# Side-chain swaps in a minibinder against a mycobacterial DUF2695 protein

A methionine stands out at this site, a flexible, nonpolar side chain on a helix in an acidic stretch near the end of the chain. It belongs to the target, a DUF2695 domain-containing protein from Mycobacterium.

Target sequence: MATSSDKERRKQLRDAYKQAEREAGPKLTRIDYEQLEDLLDYLEEQFDEEPCDHSARHAQRWAESRHIAWAGLAPELQEFGGYCDCEIVMNVVPEEVFG

The starting design, an 86-residue helical minibinder: SEEEDEERLFKFFLKVLAEEGEDFVDDVKEKFPEKTEEEIMEMMKEIAREEIAIMVELGRINITYDQMKKLLIRVARKLKKKLAAQ

Predicted complex (target, then binder):
């Protein structure tokens, strides 16, 4: 088993790797961390009533209601693998996008 | 069947939880020290079952290791929100 010092060192190394990976990868510039959390919560709430139909209709409705230009947001979500509502929930993880 | 897919994905989640979950369990424990690690693990499993049931219902049954890691992150986030609301 790893010691407490080894555990902290490995965590620091993992955190540094994740940061470098984020800096090299796609960016989400049209919304911030809190807005993305709001989007994900909104999408999951919609799934209770209207499941994903393999489009991003709920995400688009959310953006419109928050006065965020969907045309700018959608391509950024897609770079993270979020082409439809369920993919956005599954693949666009705030902690990985923003750290 | 959906039941078979749910059990397969849940077993996959348990594997990923065992391999990747320590930091997330530690983070929850730090924020909610009155909870034991065992309580945290059980609550994460419960949330994961609910998430997996939705995923299977939506036809998302071919899940990669990376997608399971994303599920683990989402489960930990939901647990923290649930505990903060108590």
């Amino acid at each position: 088993m790893a010691t407490s010092s080894d555990k902290e060192r490995r965590k620091q190394l993992r955190d540094a790797y994740k940061q470098a990976e984020r800096e090299a990868g796609p960016k989400l510039t049209r919304i911030d961390y809190e807005q993305l959390e709001d989007l994900l919560d909104y999408l999951e709430e919609q799934f209770d009533e209207e499941p994903c139909d393999h489009s991003a209709r709920h995400a688009q409705r959310w953006a419109e209601s928050r006065h965020i230009a969907w045309a700018g947001l959608a391509p950024e979500l897609q770079e993270f693998g979020g082409y439809c509502d369920c993919e956005i929930v599954m693949n666009v993880v705030p902690e990985e996008v923003f750290g | 069947s959906e039941e078979e897919d749910e059990e397969r994905l849940f077993k996959f989640f348990l594997k990923v939880l065992a391999e990747e979950g320590e930091d997330f369990v530690d983070d929850v424990k730090e924020k909610f020290p009155e909870k034991t690690e065992e309580e945290i693990m059980e609550m994460m499993k419960e949330i994961a079952r609910e998430e997996i049931a939705i995923m299977v219902e939506l036809g998302r049954i071919n899940i990669t290791y990376d997608q399971m890691k994303k599920l683990l992150i989402r489960v930990a986030r939901k647990l923290k929100k649930k505990l903060a609301a108590q």

All structures and outcomes here were computed, so "stronger" and "weaker" describe the predicted interface and rest on no experiment. Each design was made from the running best and compared with it, beginning with the starting sequence, which could not be placed reliably on the target.

## Lys78Arg

The first design, with Lys78Arg in binder helix 3, was expected to be a weaker binder than the start. The swap kept the positive charge but spread it over a broader guanidinium group. Neither version had a dependable position on the target, so contacts could not explain the difference.

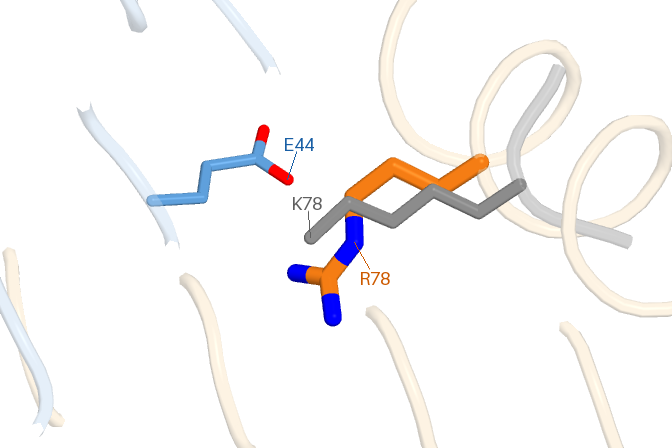
Lys78Arg beside target Glu44, with the old side chain in gray, the new one in orange and the target in blue. Each close-up shows one of several predicted models, with close polar atoms joined by dashes; the text goes by what most predictions agree on, which may be fewer bonds.

## Arg60Lys and Arg77Leu

Pairing Arg60Lys, in the binder loop after helix 2, with Arg77Leu in helix 3 was also expected to give a weaker binder. Giving up a positive charge may have been unhelpful against an acidic surface, but the binding geometry remained uncertain and neither swap was isolated.

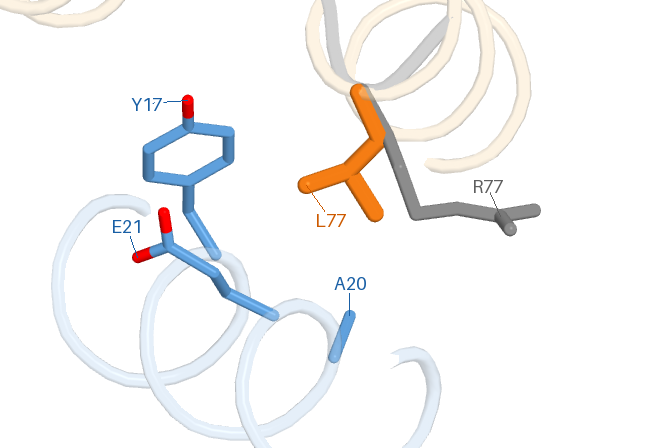
Arg77Leu with target Tyr17, Ala20 and Glu21, the old binder laid onto the new pose.

## Lys70Ile

With Lys70Ile in helix 3, the design was expected to be a weaker binder. A long, charged side chain became a branched, nonpolar one, with no trustworthy contacts to compare before or after. The start remained the running best.

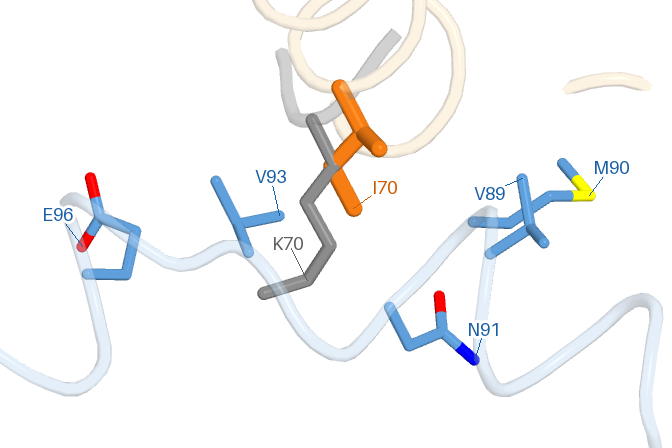
Lys70Ile with target Val89, Met90, Asn91, Val93 and Glu96.

## Met55Leu and Leu58Phe

Met55Leu and Leu58Phe, both in helix 2, produced a design expected to be a stronger binder. Unlike the start, it settled into a well-defined position. Binder Leu55 rested against target Met90, while binder Phe58 lay against target Phe47, Pro51, Cys52 and Cys86.

An aliphatic chain beside methionine and an aromatic ring on a largely nonpolar patch plausibly helped seat the helix, although their contributions could not be separated. Both swaps were carried forward in the new running best.

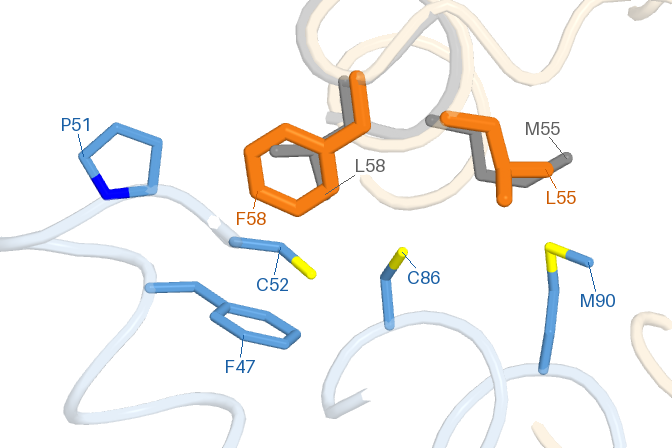
Met55Leu and Leu58Phe with target Phe47, Pro51, Cys52, Cys86 and Met90.

## Arg77Lys

Arg77Lys in helix 3 was expected to make a much weaker binder. Binder Arg77 had formed a salt bridge with target Glu95, and with lysine the complex lost its reliable arrangement. Since the charge was unchanged, arginine's longer reach or broader hydrogen-bonding group probably mattered.

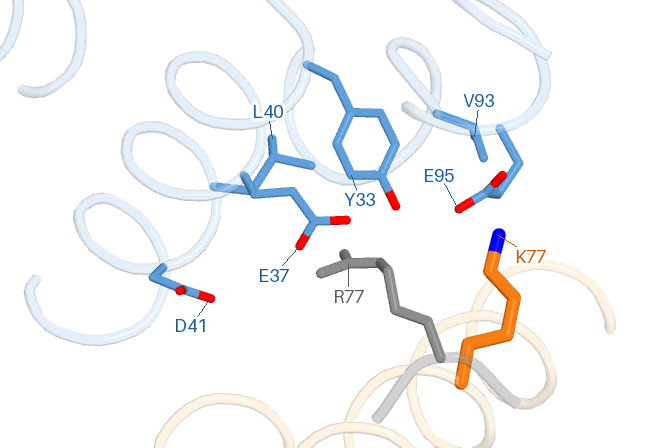
Arg77Lys with target Tyr33, Glu37, Leu40, Asp41, Val93 and Glu95.

## Asp23Asn and Gln67Tyr

The design combining Asp23Asn in helix 1 with Gln67Tyr in helix 3 was expected to be a far weaker binder. Binder Asp23 had paired with target Arg14, and binder Gln67 had only grazed target Met90 and Asn91. Afterward, no convincing placement emerged. Neutralizing the aspartate, crowding the interface with a ring, or both could have been responsible.

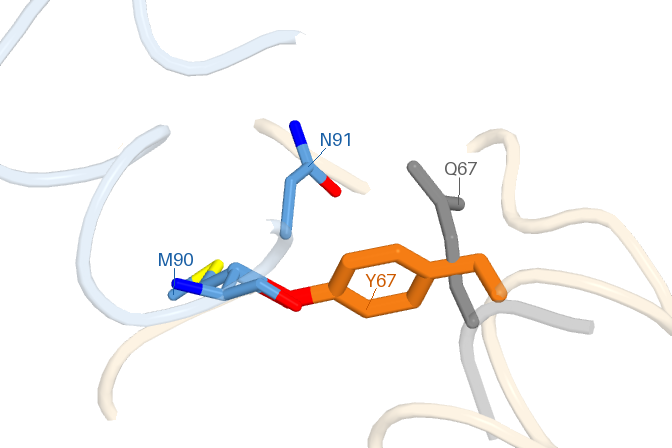
Gln67Tyr with target Met90 and Asn91.

## Arg60Val and Arg77Tyr

From Arg60Val in the loop and Arg77Tyr in helix 3, a much weaker binder was expected. Binder Arg60 had lain along target Glu87 and Met90, forming a salt bridge with the glutamate, while binder Arg77 had bridged to target Glu95. Neither replacement could supply a positive charge, which may explain why the design no longer docked reliably.

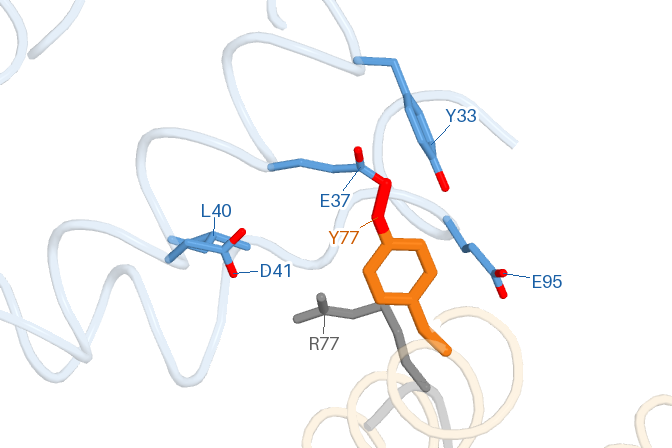
Arg77Tyr with target Tyr33, Glu37, Leu40, Asp41 and Glu95.

## Lys78Asn

Lys78Asn alone was expected to yield a far weaker binder. This helix 3 lysine had made a salt bridge with target Glu44, and the short, neutral asparagine left the binder's position uncertain. Loss of that pairing was a likely cause. Arginine had also fared worse here, in the starting background, so lysine's shape may have counted alongside its charge.

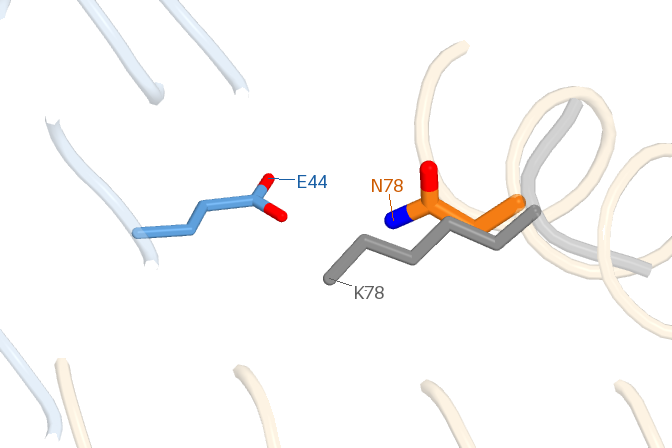
Lys78Asn with target Glu44.

## Phe24His

Phe24His in helix 1 gave a design expected to be a stronger binder. Neither ring made a persistent contact with the target, so the contacts did not explain the gain. The more polar histidine might have influenced the binder's own fold or the position of helix 1. It joined Leu55 and Phe58 in the running best.

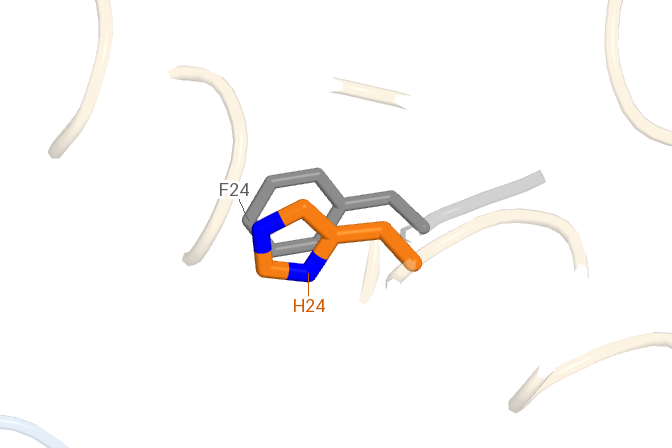
Phe24His, with no target residue near enough to be drawn.

## Arg60Gln

The loop swap Arg60Gln was expected to leave a weaker binder. In the running best, binder Arg60 had hydrogen-bonded to target His54, leaned on target Glu87 and Met90, and formed a salt bridge with that glutamate. Glutamine merely brushed target His54, Cys86 and Met90. A shorter, neutral side chain apparently could not replace arginine's combination of a long stem and a charged tip.

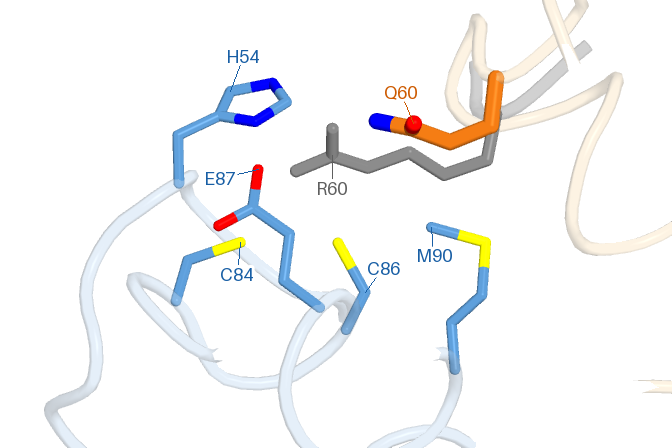
Arg60Gln with target His54, Cys84, Cys86, Glu87 and Met90.

## Glu51His and Ile63Trp

Together, Glu51His in helix 2 and Ile63Trp in the loop were expected to make a weaker binder. Binder Glu51 had sat near the similarly charged target Glu44, which histidine touched only lightly. Tryptophan pressed against target Met90, where isoleucine had made slight contact.

Both changes looked favorable locally, but other contacts shifted. Binder Leu55 gained contact with target Cys86, and binder Arg74 traded its packing against target Val89 for target Leu40. That rearrangement may have outweighed any benefit, though the contacts gave no clear answer.

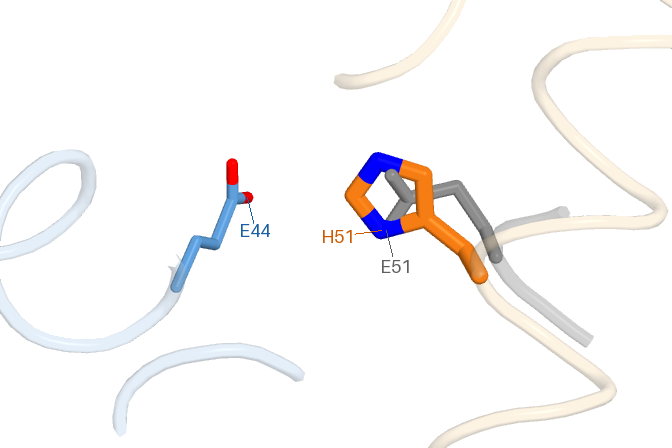
Glu51His with target Glu44.

## Arg60Val and Arg74Tyr

The design carrying Arg60Val in the loop and Arg74Tyr in helix 3 was expected to be a much weaker binder. Binder Arg60 had engaged target His54, Glu87 and Met90, while binder Arg74 had rested on target Val89 and hydrogen-bonded to its backbone. Without these arginines, the binder could not be placed with confidence. Both designs containing Val60 fared badly, but each removed another arginine too, so valine's share stayed unknown.

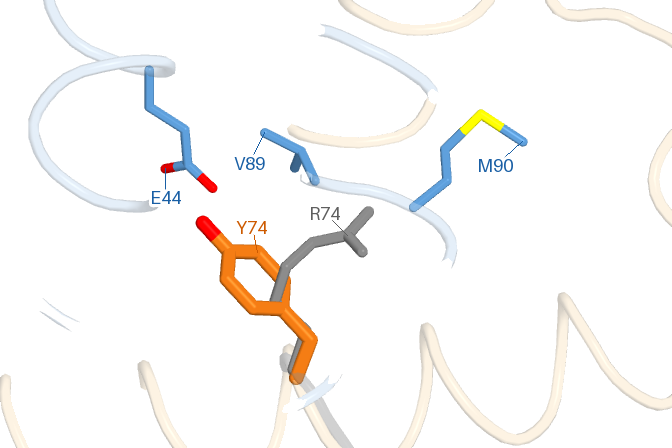
Arg74Tyr with target Glu44, Val89 and Met90, the variant laid onto the earlier design's pose.

## Lys70Gln

After Lys70Gln in helix 3, the expectation was a far weaker binder. Binder Lys70 had stretched across target Asn91, Val93 and Glu96, ending in a salt bridge with the glutamate. The glutamine version had no dependable binding geometry. With both isoleucine and glutamine faring worse than lysine, the positive charge seemed important here.

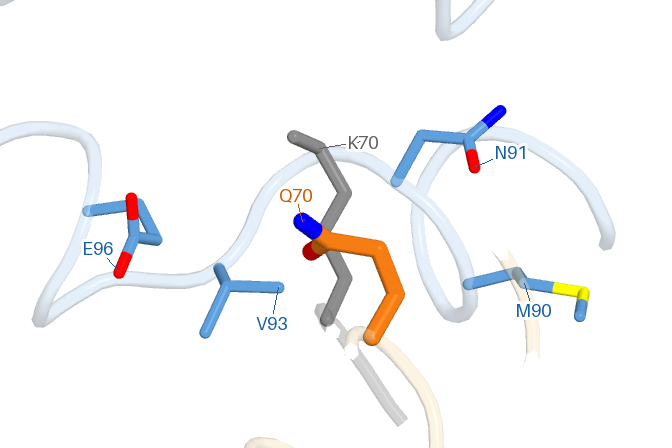
Lys70Gln with target Met90, Asn91, Val93 and Glu96.

## Phe58Ile and Arg77Gly

Phe58Ile in helix 2 with Arg77Gly in helix 3 was expected to give a weaker binder. Isoleucine kept phenylalanine's contacts with target Phe47 and Cys86 but missed Pro51. Glycine gave up arginine's packing against target Pro94 and its salt bridge with Glu95, retaining only a faint touch on the latter.

Elsewhere, salt bridges from binder Glu22 to target Arg10 and from binder Arg60 to target Glu87 disappeared, as did packing between binder Lys70 and target Glu96. Binder Ile54 met target Glu44, and binder Glu57 came close to the like-charged target Asp48. Poorer charge pairing plausibly contributed, but neither swap could be singled out.

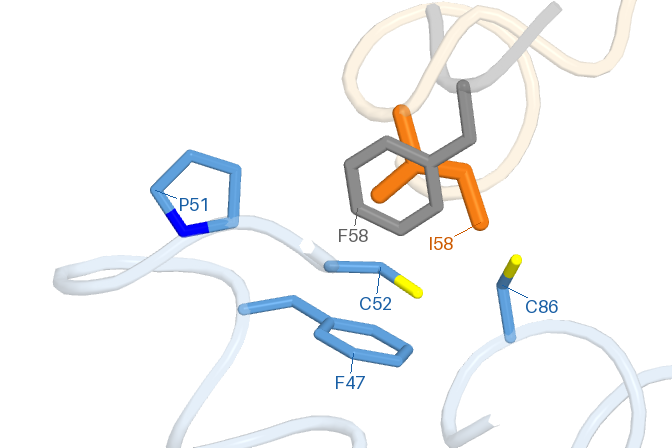
Phe58Ile with target Phe47, Pro51, Cys52 and Cys86.

## Asp23Glu and Ile73Pro

With Asp23Glu in helix 1 and Ile73Pro in helix 3, the design was expected to be a much weaker binder. Binder Asp23 had touched target Lys11 and paired with Arg14, while lying near the target's negative Asp15. Glutamate lay against target Arg14 and bridged to both it and Lys18, which did not look harmful.

Binder Ile73, however, had covered target Val93, Glu95 and Glu96, whereas proline reached only Val93. Binder Lys70 also lost its packing against target Glu96. Proline tends to distort helices and was the likelier cause, although it was never tested alone.

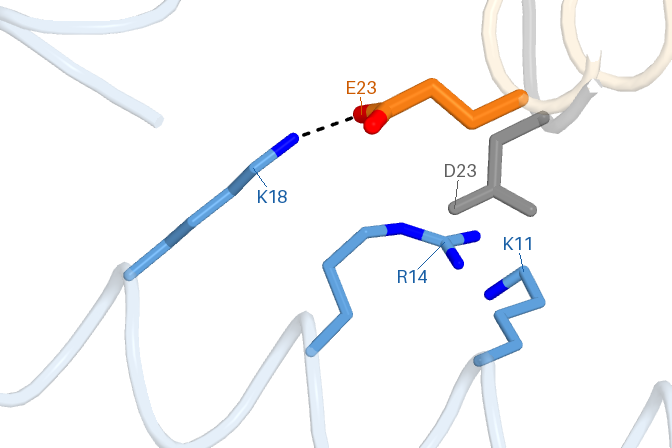
Asp23Glu with target Lys11, Arg14 and Lys18.

## Glu57Arg and Phe58Asn

The neighboring helix 2 swaps Glu57Arg and Phe58Asn were expected to make a much stronger binder. Binder Glu57 had lacked a consistent partner, whereas arginine formed a salt bridge with target Asp48. Asparagine preserved phenylalanine's contacts with target Phe47 and Cys86, lost Pro51, and added a hydrogen bond to the backbone of target Cys52. Binder Ile54 also gained contact with target Phe47, while binder Glu22 lost its bridge to target Arg10.

Matching an acidic residue and satisfying a loop backbone group could each have helped, so the credit belonged to the pair. Both swaps were kept.

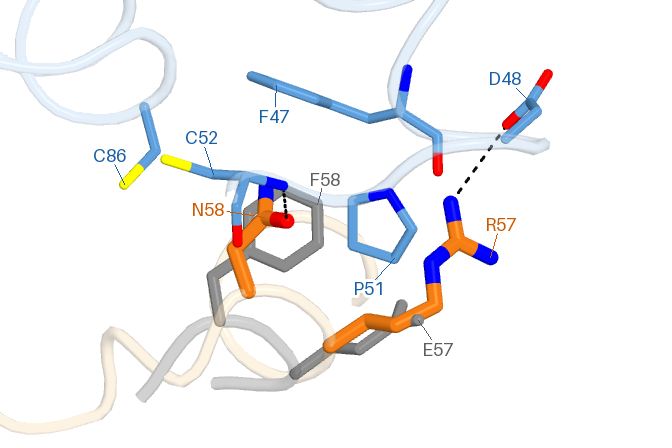
Glu57Arg and Phe58Asn with target Phe47, Asp48, Pro51, Cys52 and Cys86.

## Phe24His, Met55Leu, Glu57Arg and Leu58Asn combined

That design was the best overall and was expected to be a far stronger binder than the start, with a confidently modelled interface.

Its sequence: SEEEDEERLFKFFLKVLAEEGEDHVDDVKEKFPEKTEEEIMEMMKEIAREEIAILVRNGRINITYDQMKKLLIRVARKLKKKLAAQ

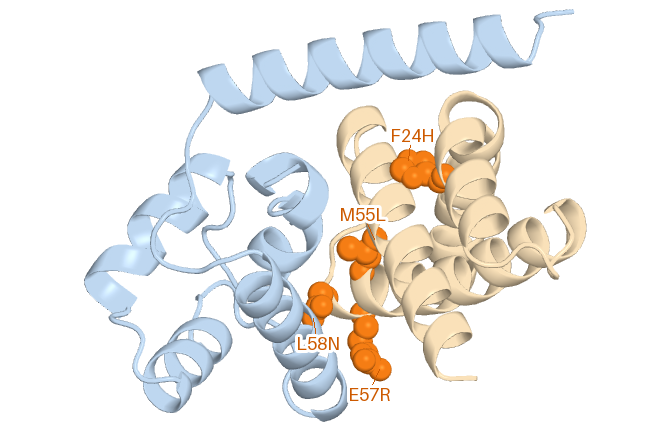
The whole final complex, with the target in pale blue, the binder in pale orange and the side chains that differ from the start as orange spheres.

## What the predictions favored

The predictions favored long, positive side chains facing the target's acidic helices. Binder helix 3 carried much of this interface: Lys70 paired with target Glu96, Arg74 and Lys78 with target Glu44, Arg77 with target Glu37 and Glu95, and Lys81 with target Asp41. In the binder loop, Arg60 paired with target Glu87. Single swaps gave the clearest support for Arg60, Lys70, Arg77 and Lys78. On binder helix 1 the charges were reversed, with Glu22 and Asp26 meeting target Lys7, and Asp23 meeting target Arg14.

Nonpolar contact came from binder Leu55 on target Met90, binder Ile54 on target Phe47, and binder Ile73 on target Val93. The preferred combination at binder positions 57 and 58 was an arginine reaching target Asp48 beside a small amide able to bond to the target backbone. Binder His24 was favored without a steady contact.

The models argued against neutralizing the interface's basic residues, treating lysine and arginine as interchangeable and, less directly, putting proline in helix 3. They also gave no support to extra aromatic bulk at binder positions 63, 67, 74 or 77, though each was tried only alongside another swap.